Mutations in a minibinder against a NUDIX family hydrolase

Target, a NUDIX family hydrolase: MSSSGWNRVRRRLAGLERDYGAFDVVEEETVVPRAVYTDCLQAAEAGSLGGARVVLRHDDEVLLVRYGDHPDAWDFPGGSTERGESHEDTAKFRVHDDVGATCSLTGVARVIEQSFALVEDGDGVTGLWVFFEGETAERDLALSEEILEARWFDAADPPDAVGPHVAAILDG

Starting minibinder, 67 residues: MSRLRLAWYKFKVNGEEVIFVAPASFDPDEVLDQAEEFAEELARASGEDEPPFDIDLERISFPLLGR

Here is the predicted structure of the unmutated complex.
């Protein structure tokens, strides 16, 4: 990570903590092909390497989705950041795109500090993925064609087959 | 292009799960070709093992990138 990229990540984490209070930060690193690394570097330099998802609640239920292109696990709705979006913008826009819901963000459940590295280089390019806590007044959904299924689960009894971090967030 | 979209996959090398990342725009043949090359790179960097020739990729959801 360049010195300027590291400072940007640290500053954003501090901002999130200031706005939402303390949250767990999980550091992860993935080795990627050079073409992917180059794409990640360009996105980081543009300030758009990152994403957001929402632990979206209505009463005692939480919304999970199955995406058509990877349907074997349930995930929180969300997605990657577009250039010019804050993490909050990303969360709200991606949730609305996926399931037609309007959400109010109420906290941060977890942040993933993900680095992408080359196989022979220990230094990576880092972005932030934020799992927000959120609420909606609307239980009714309007699914995009990319969503195979969306379902409200009792938050105390989620499905077994979930994407990464989902179980940890719901147990915590 | 205003948004980086990546697809995440897993497969096993010597009993260990390996994460492979590719552009979401790649078709299945491109993904498989790149996964094989990547597995060979990982084996070479470790100095020892070759990955299985018959790689069975499973696309996975990751909260980080994708849609």

The site combined nonpolar patches with charged surroundings. Binder Phe20, Val21 and Phe38 covered the target's Val31 to Pro33 stretch, while binder Leu4 met a target helix at Asp39, Cys40 and Ala43. The binder's C-terminal tail ran past target Ile112, Phe116 and Trp129, ending with Arg67 among acidic target residues. All structures and binding effects described here were predicted by computation, and none was measured.

Each mutant was made from, and compared with, the best binder so far, called the parent.

1. With Met1 to Ser and Pro63 to Gly, computed binding went up. Pro63 had rested against target Phe131, Pro164 and His165 and made a backbone hydrogen bond to target Arg53, which glycine only grazed. Ser1 brushed target Glu82, and binder Arg3 gained a hydrogen bond to target Ser80. A more flexible tail may have helped, though the contacts offered no clear explanation. Both mutations were kept.

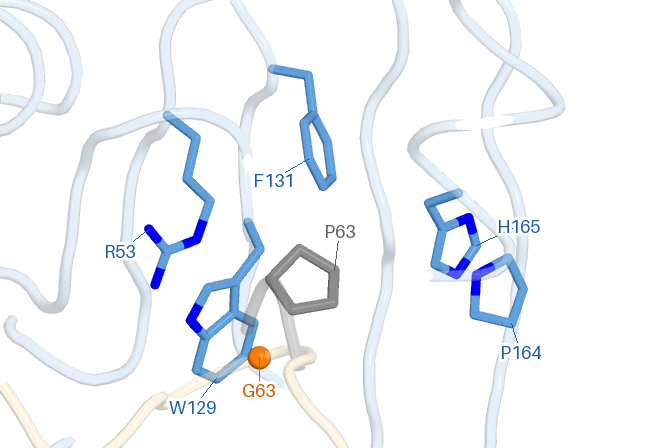
Pro63 to Gly, with the old residue gray, the new one orange, and target Arg53, Phe131, Pro164 and His165 blue. The close-ups each come from a single predicted structure, whose polar contacts are dashed; the text counts only contacts that most of the models share.

2. Gln34 to Glu, Ser61 to Pro and Phe62 to Tyr together sent computed binding up. Helix position 34 gained a contact with target Pro33. In the tail, Pro61 traded serine's hydrogen bond to target Asp75 for contact with target Ala73, while Tyr62 shifted from target His165 to Pro164 and hydrogen-bonded to target Glu28. The added hydroxyl and a stiffer backbone were both plausible contributors. This mutant became the parent.

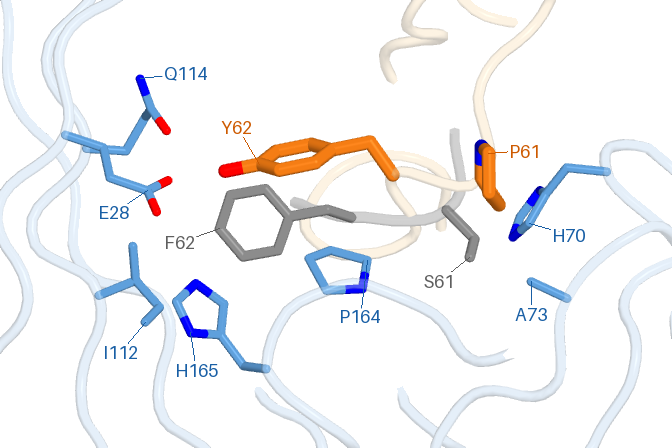
Phe62 to Tyr and Ser61 to Pro, with target Glu28, Ala73, Pro164 and His165.

3. Pro61 to Ile with Leu64 to His drove computed binding sharply down. Ile61 left target Ala73 for Asp69 and His70. His64 retained leucine's contacts with target Ile112, Trp129 and Phe131 and added hydrogen bonds to target Gln114 and Trp129. Those bonds may not have repaid the cost of placing a polar ring among nonpolar side chains. The parent stayed.

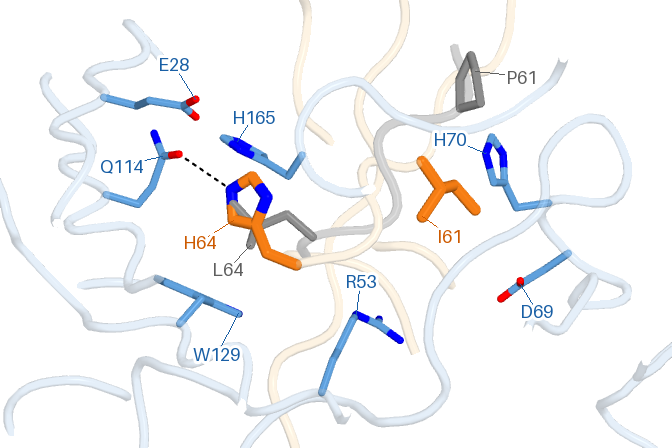
Leu64 to His and Pro61 to Ile, with target Asp69, His70, Gln114 and Trp129.

4. After Arg3 to Lys and Ala22 to Val, computed binding went far down. In the parent, Arg3 lay along target Thr81, Glu82 and Arg94, and strand residue Ala22 just reached target Val36. The mutant could not be placed reliably and was dropped. Losing arginine's broad, flat end group and crowding at position 22 were both possible causes.

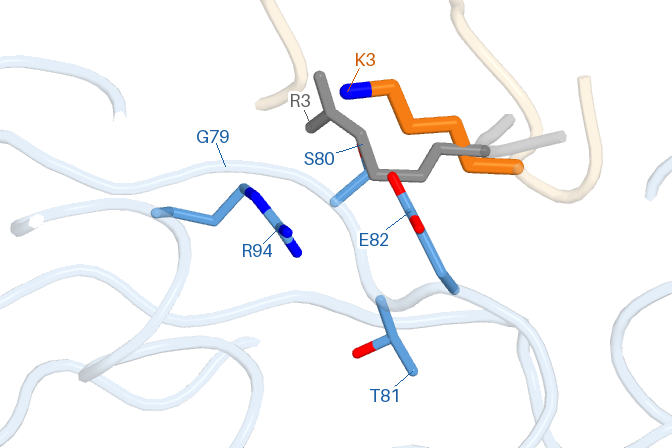
Arg3 to Lys, with target Ser80, Thr81, Glu82 and Arg94.

5. Pairing Phe38 to Val with Gly66 to Gln brought computed binding steeply down. Phe38 had extended from the binder's helix across target Val31, Val32 and Pro33, while Gly66 skimmed target Arg53, Asp69 and His70. Valine may have been too short, or glutamine too bulky, but no dependable bound structure emerged. Neither was kept.

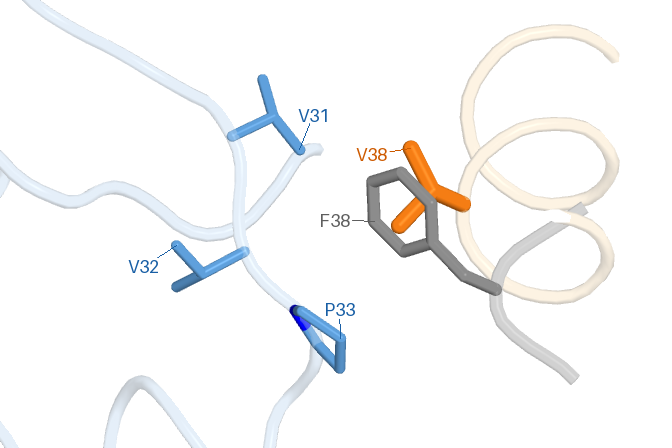
Phe38 to Val, with target Val31, Val32 and Pro33.

6. For Phe20 to Glu plus Glu41 to Lys, computed binding went down by a wide margin. Phe20 had covered target Pro33, and Glu41 had touched target Val119 near the like-charged Glu120. Lysine might have eased that repulsion, so suspicion fell on exchanging an aromatic ring for a charge, although the mutant's placement was too uncertain to tell. It was discarded.

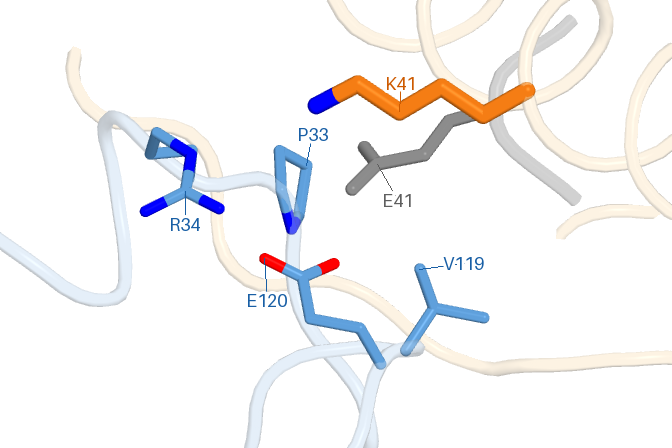
Glu41 to Lys, laid onto the parent's pose, with target Val119 and Glu120.

7. Phe38 to Arg and Leu65 to Val took computed binding down. Arg38 formed a salt bridge with target Glu120 and still touched target Val31, but let go of Val32 and Pro33. Val65 preserved leucine's contacts with target Phe116 and Trp129. The new charge pair apparently did not make up for the lost nonpolar coverage, and the parent was retained.

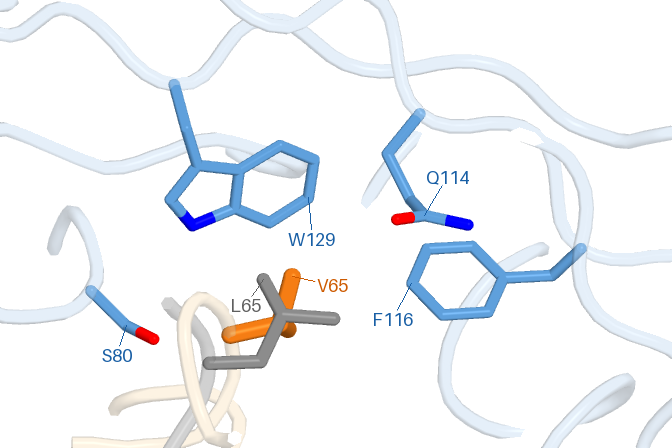
Leu65 to Val, with target Phe116 and Trp129.

8. Glu34 to Gln with Leu65 to Gly left computed binding about level. Position 34 lost target Pro33, and Gly65 gave up target Phe116, only brushing Ser80 and Trp129. The mutant was not adopted, but it suggested that leucine was dispensable here, making Arg38 the likelier cause of the preceding drop.

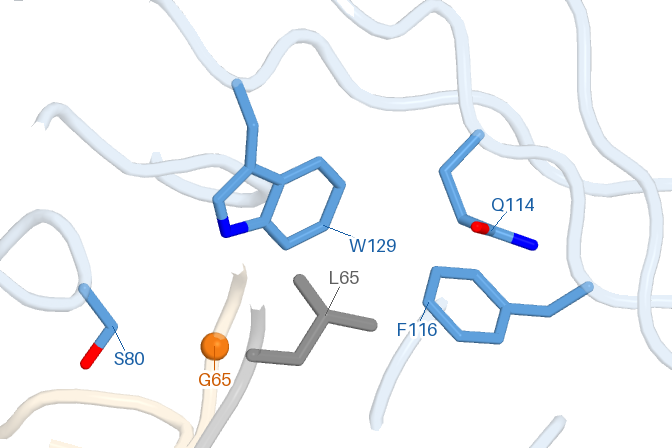
Leu65 to Gly, with target Ser80, Phe116 and Trp129.

9. With Lys12 to Glu and Gly63 to Ser, computed binding hardly moved. Strand position 12 made no lasting target contact with either charge. Ser63 replaced a backbone hydrogen bond to target Arg53 with a hydrogen bond to target Asp75, perhaps an even exchange. The parent stayed.

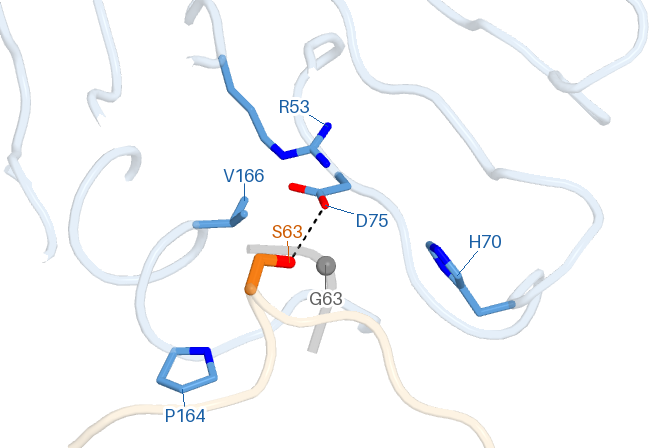
Gly63 to Ser, with target Arg53 and Asp75.

10. Arg3 to Lys combined with Phe38 to Tyr pushed computed binding far down. Lys3 touched target Ser80 and Glu82 but no longer lay against Thr81 or Arg94, while remaining near the latter's positive charge. Tyr38 held target Val31 but lost Val32 and Pro33, possibly because its hydroxyl suited that nonpolar stretch poorly. Either conservative swap could have been costly, and neither was kept.

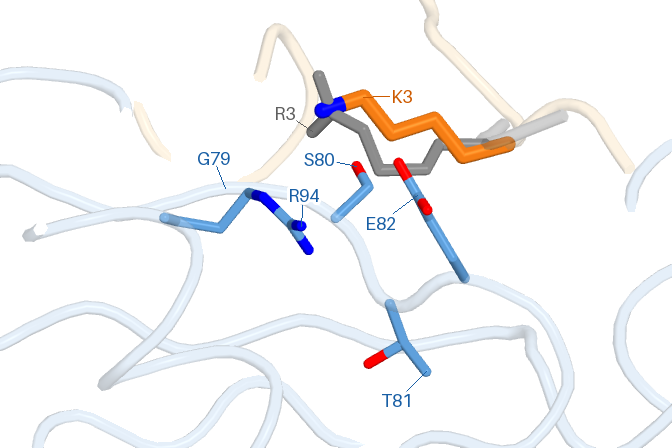
Arg3 to Lys, with target Ser80, Thr81, Glu82 and Arg94.

11. When Leu6 to Trp accompanied Glu34 to Met, computed binding went down heavily. Leu6 had sat against target Val36 and Phe116, and Glu34 against target Pro33. Tryptophan may have been too large for its space, but there was no trustworthy model of the complex to check. The mutant was dropped.

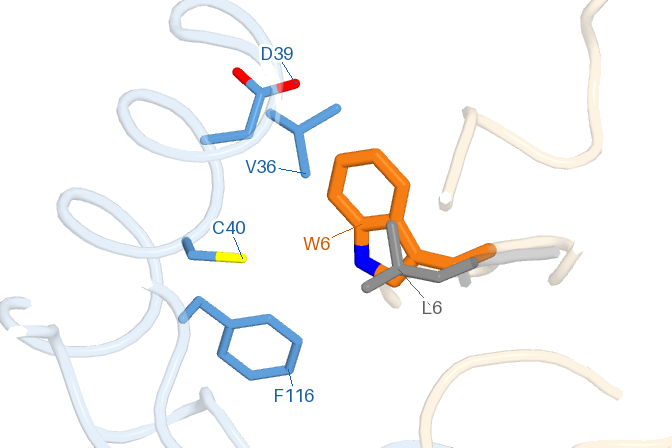
Leu6 to Trp, with target Val36, Asp39, Cys40 and Phe116.

12. Pro23 to Ile and Arg67 to Glu moved computed binding down. Ile23 made fuller contact with target Val36 and Asp39 than proline had. Glu67 paired with target Arg94, but forfeited arginine's salt bridges to target Asp69 and Glu146 and put a negative charge near the latter. The charge reversal seemed the likelier problem. Neither mutation was carried forward.

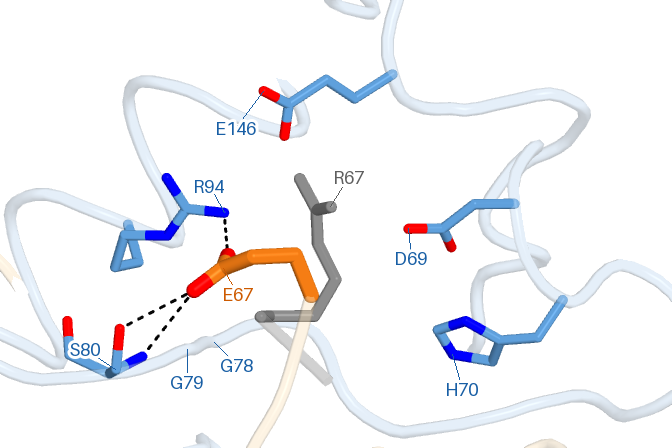
Arg67 to Glu, with target Asp69, Arg94 and Glu146.

13. After Phe11 to Leu and Glu40 to Ala, computed binding went up. Neither the strand position 11 nor the helix position 40 steadily touched the target, before or after. Binder Pro23 settled against target Val36, hinting at an indirect adjustment of the fold, but the contacts did not otherwise explain the gain. This mutant became the parent.

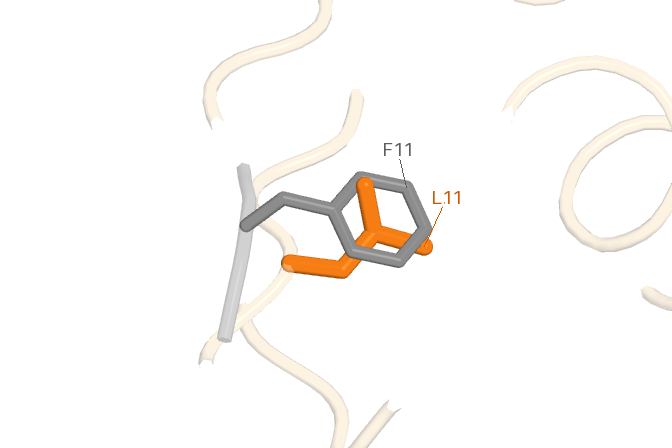
Phe11 to Leu, with no target residue near enough to draw.

14. Pro23 to Asn, Leu65 to Gly and Gly66 to Ser brought computed binding up. Asn23 exchanged contact with target Val36 for a hydrogen bond to target Asp39, a natural partner for an amide. Gly65 again surrendered target Phe116, and Ser66 lightly touched target Arg53, Asp69 and His70. Elsewhere, binder Leu4, Ala45 and Tyr62 gained contact with target Ala43, Val119 and Gly163, respectively. The new bond or this reseating may have been responsible. All three mutations were kept.

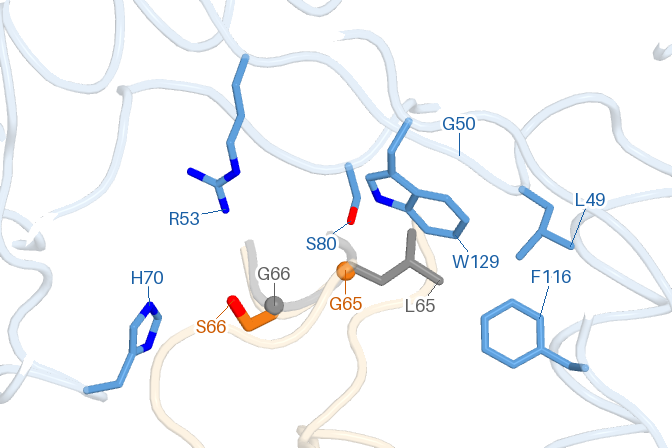
Leu65 to Gly and Gly66 to Ser, with target Arg53, His70, Phe116 and Trp129.

15. Ser2 to Asp, Tyr9 to Phe and Ile60 to Leu left computed binding essentially unchanged. Position 2 still only grazed target Glu82, position 9 stayed out of contact, and Leu60 just reached target His70. Binder Ser66 gained a hydrogen bond to that histidine, perhaps offsetting a lost salt bridge between binder Arg3 and target Glu82. The parent was retained.

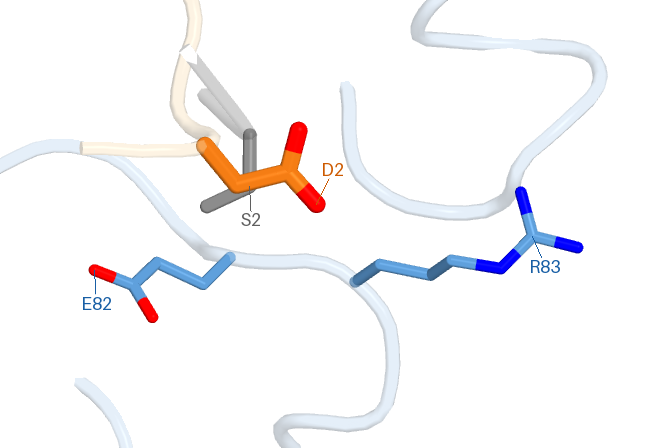
Ser2 to Asp, with target Glu82 and Arg83.

16. With Phe20 to Ala and Phe38 to Tyr, computed binding went sharply down. Both phenylalanines had touched target Pro33, with Phe38 also covering target Val31 and Val32. The mutant found no convincing position on the target and was discarded. The result fitted the earlier losses whenever either ring was changed, without separating their roles.

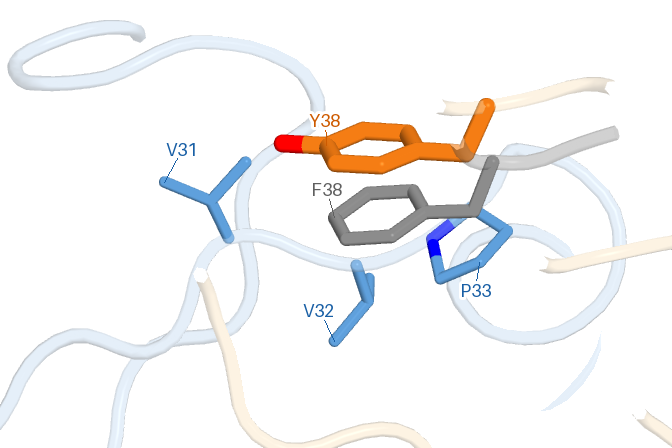
Phe38 to Tyr, with target Val31, Val32 and Pro33.

17. Ser1 to Met, Asn23 to Ala and Tyr62 to Phe sent computed binding down. Position 1 had no stable target contact either way. Phe62 kept target Gly163 and Pro164 and added Ala73 and Val162, whereas Ala23 lost the hydrogen bond to target Asp39. That loss was the simplest explanation, though the missing tyrosine hydroxyl could also have mattered. The parent stayed.

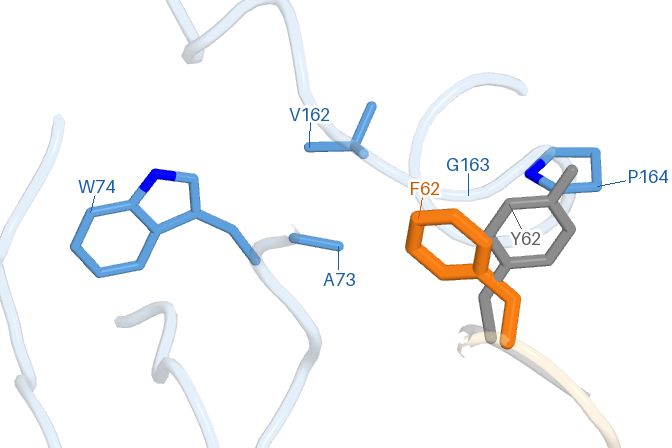
Tyr62 to Phe, with target Ala73, Val162, Gly163 and Pro164.

Mutant 14 was the best overall, with a confidently modelled interface and computed binding far above that of the starting design.

Final sequence: SSRLRLAWYKLKVNGEEVIFVANASFDPDEVLDEAEEFAAELARASGEDEPPFDIDLERIPYGLGSR

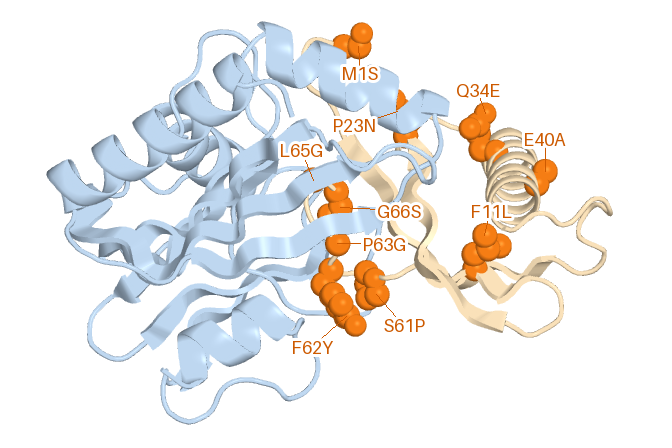
The final complex, with the target pale blue, the binder pale orange, and side chains that differ from the start as orange spheres.

The predictions favored a binder with nonpolar anchors flanked by matched polar groups, although mutations always came in combination, so individual roles remained inferences. The most consistent preference was for phenylalanine at binder positions 20 and 38, over target Val31 to Pro33. Leucine suited position 6 beside target Phe116 and position 64 against target Ile112 and Trp129. Binder Leu4, Trp8 and Val21 also lined the interface but were never varied.

Among polar contacts, the predictions favored binder Arg3 along target Ser80 and Glu82, a hydrogen-bonding side chain such as Asn23 facing target Asp39, and a positive Arg67 by target Asp69 and Glu146. The preferred tail carried Pro61 and Tyr62, with small residues at 63, 65 and 66. Changes to avoid, on the computed evidence, were replacing either anchoring phenylalanine (even with tyrosine at 38), lysine at 3, a bulky ring at 6, a polar ring at 64 and an acid at 67.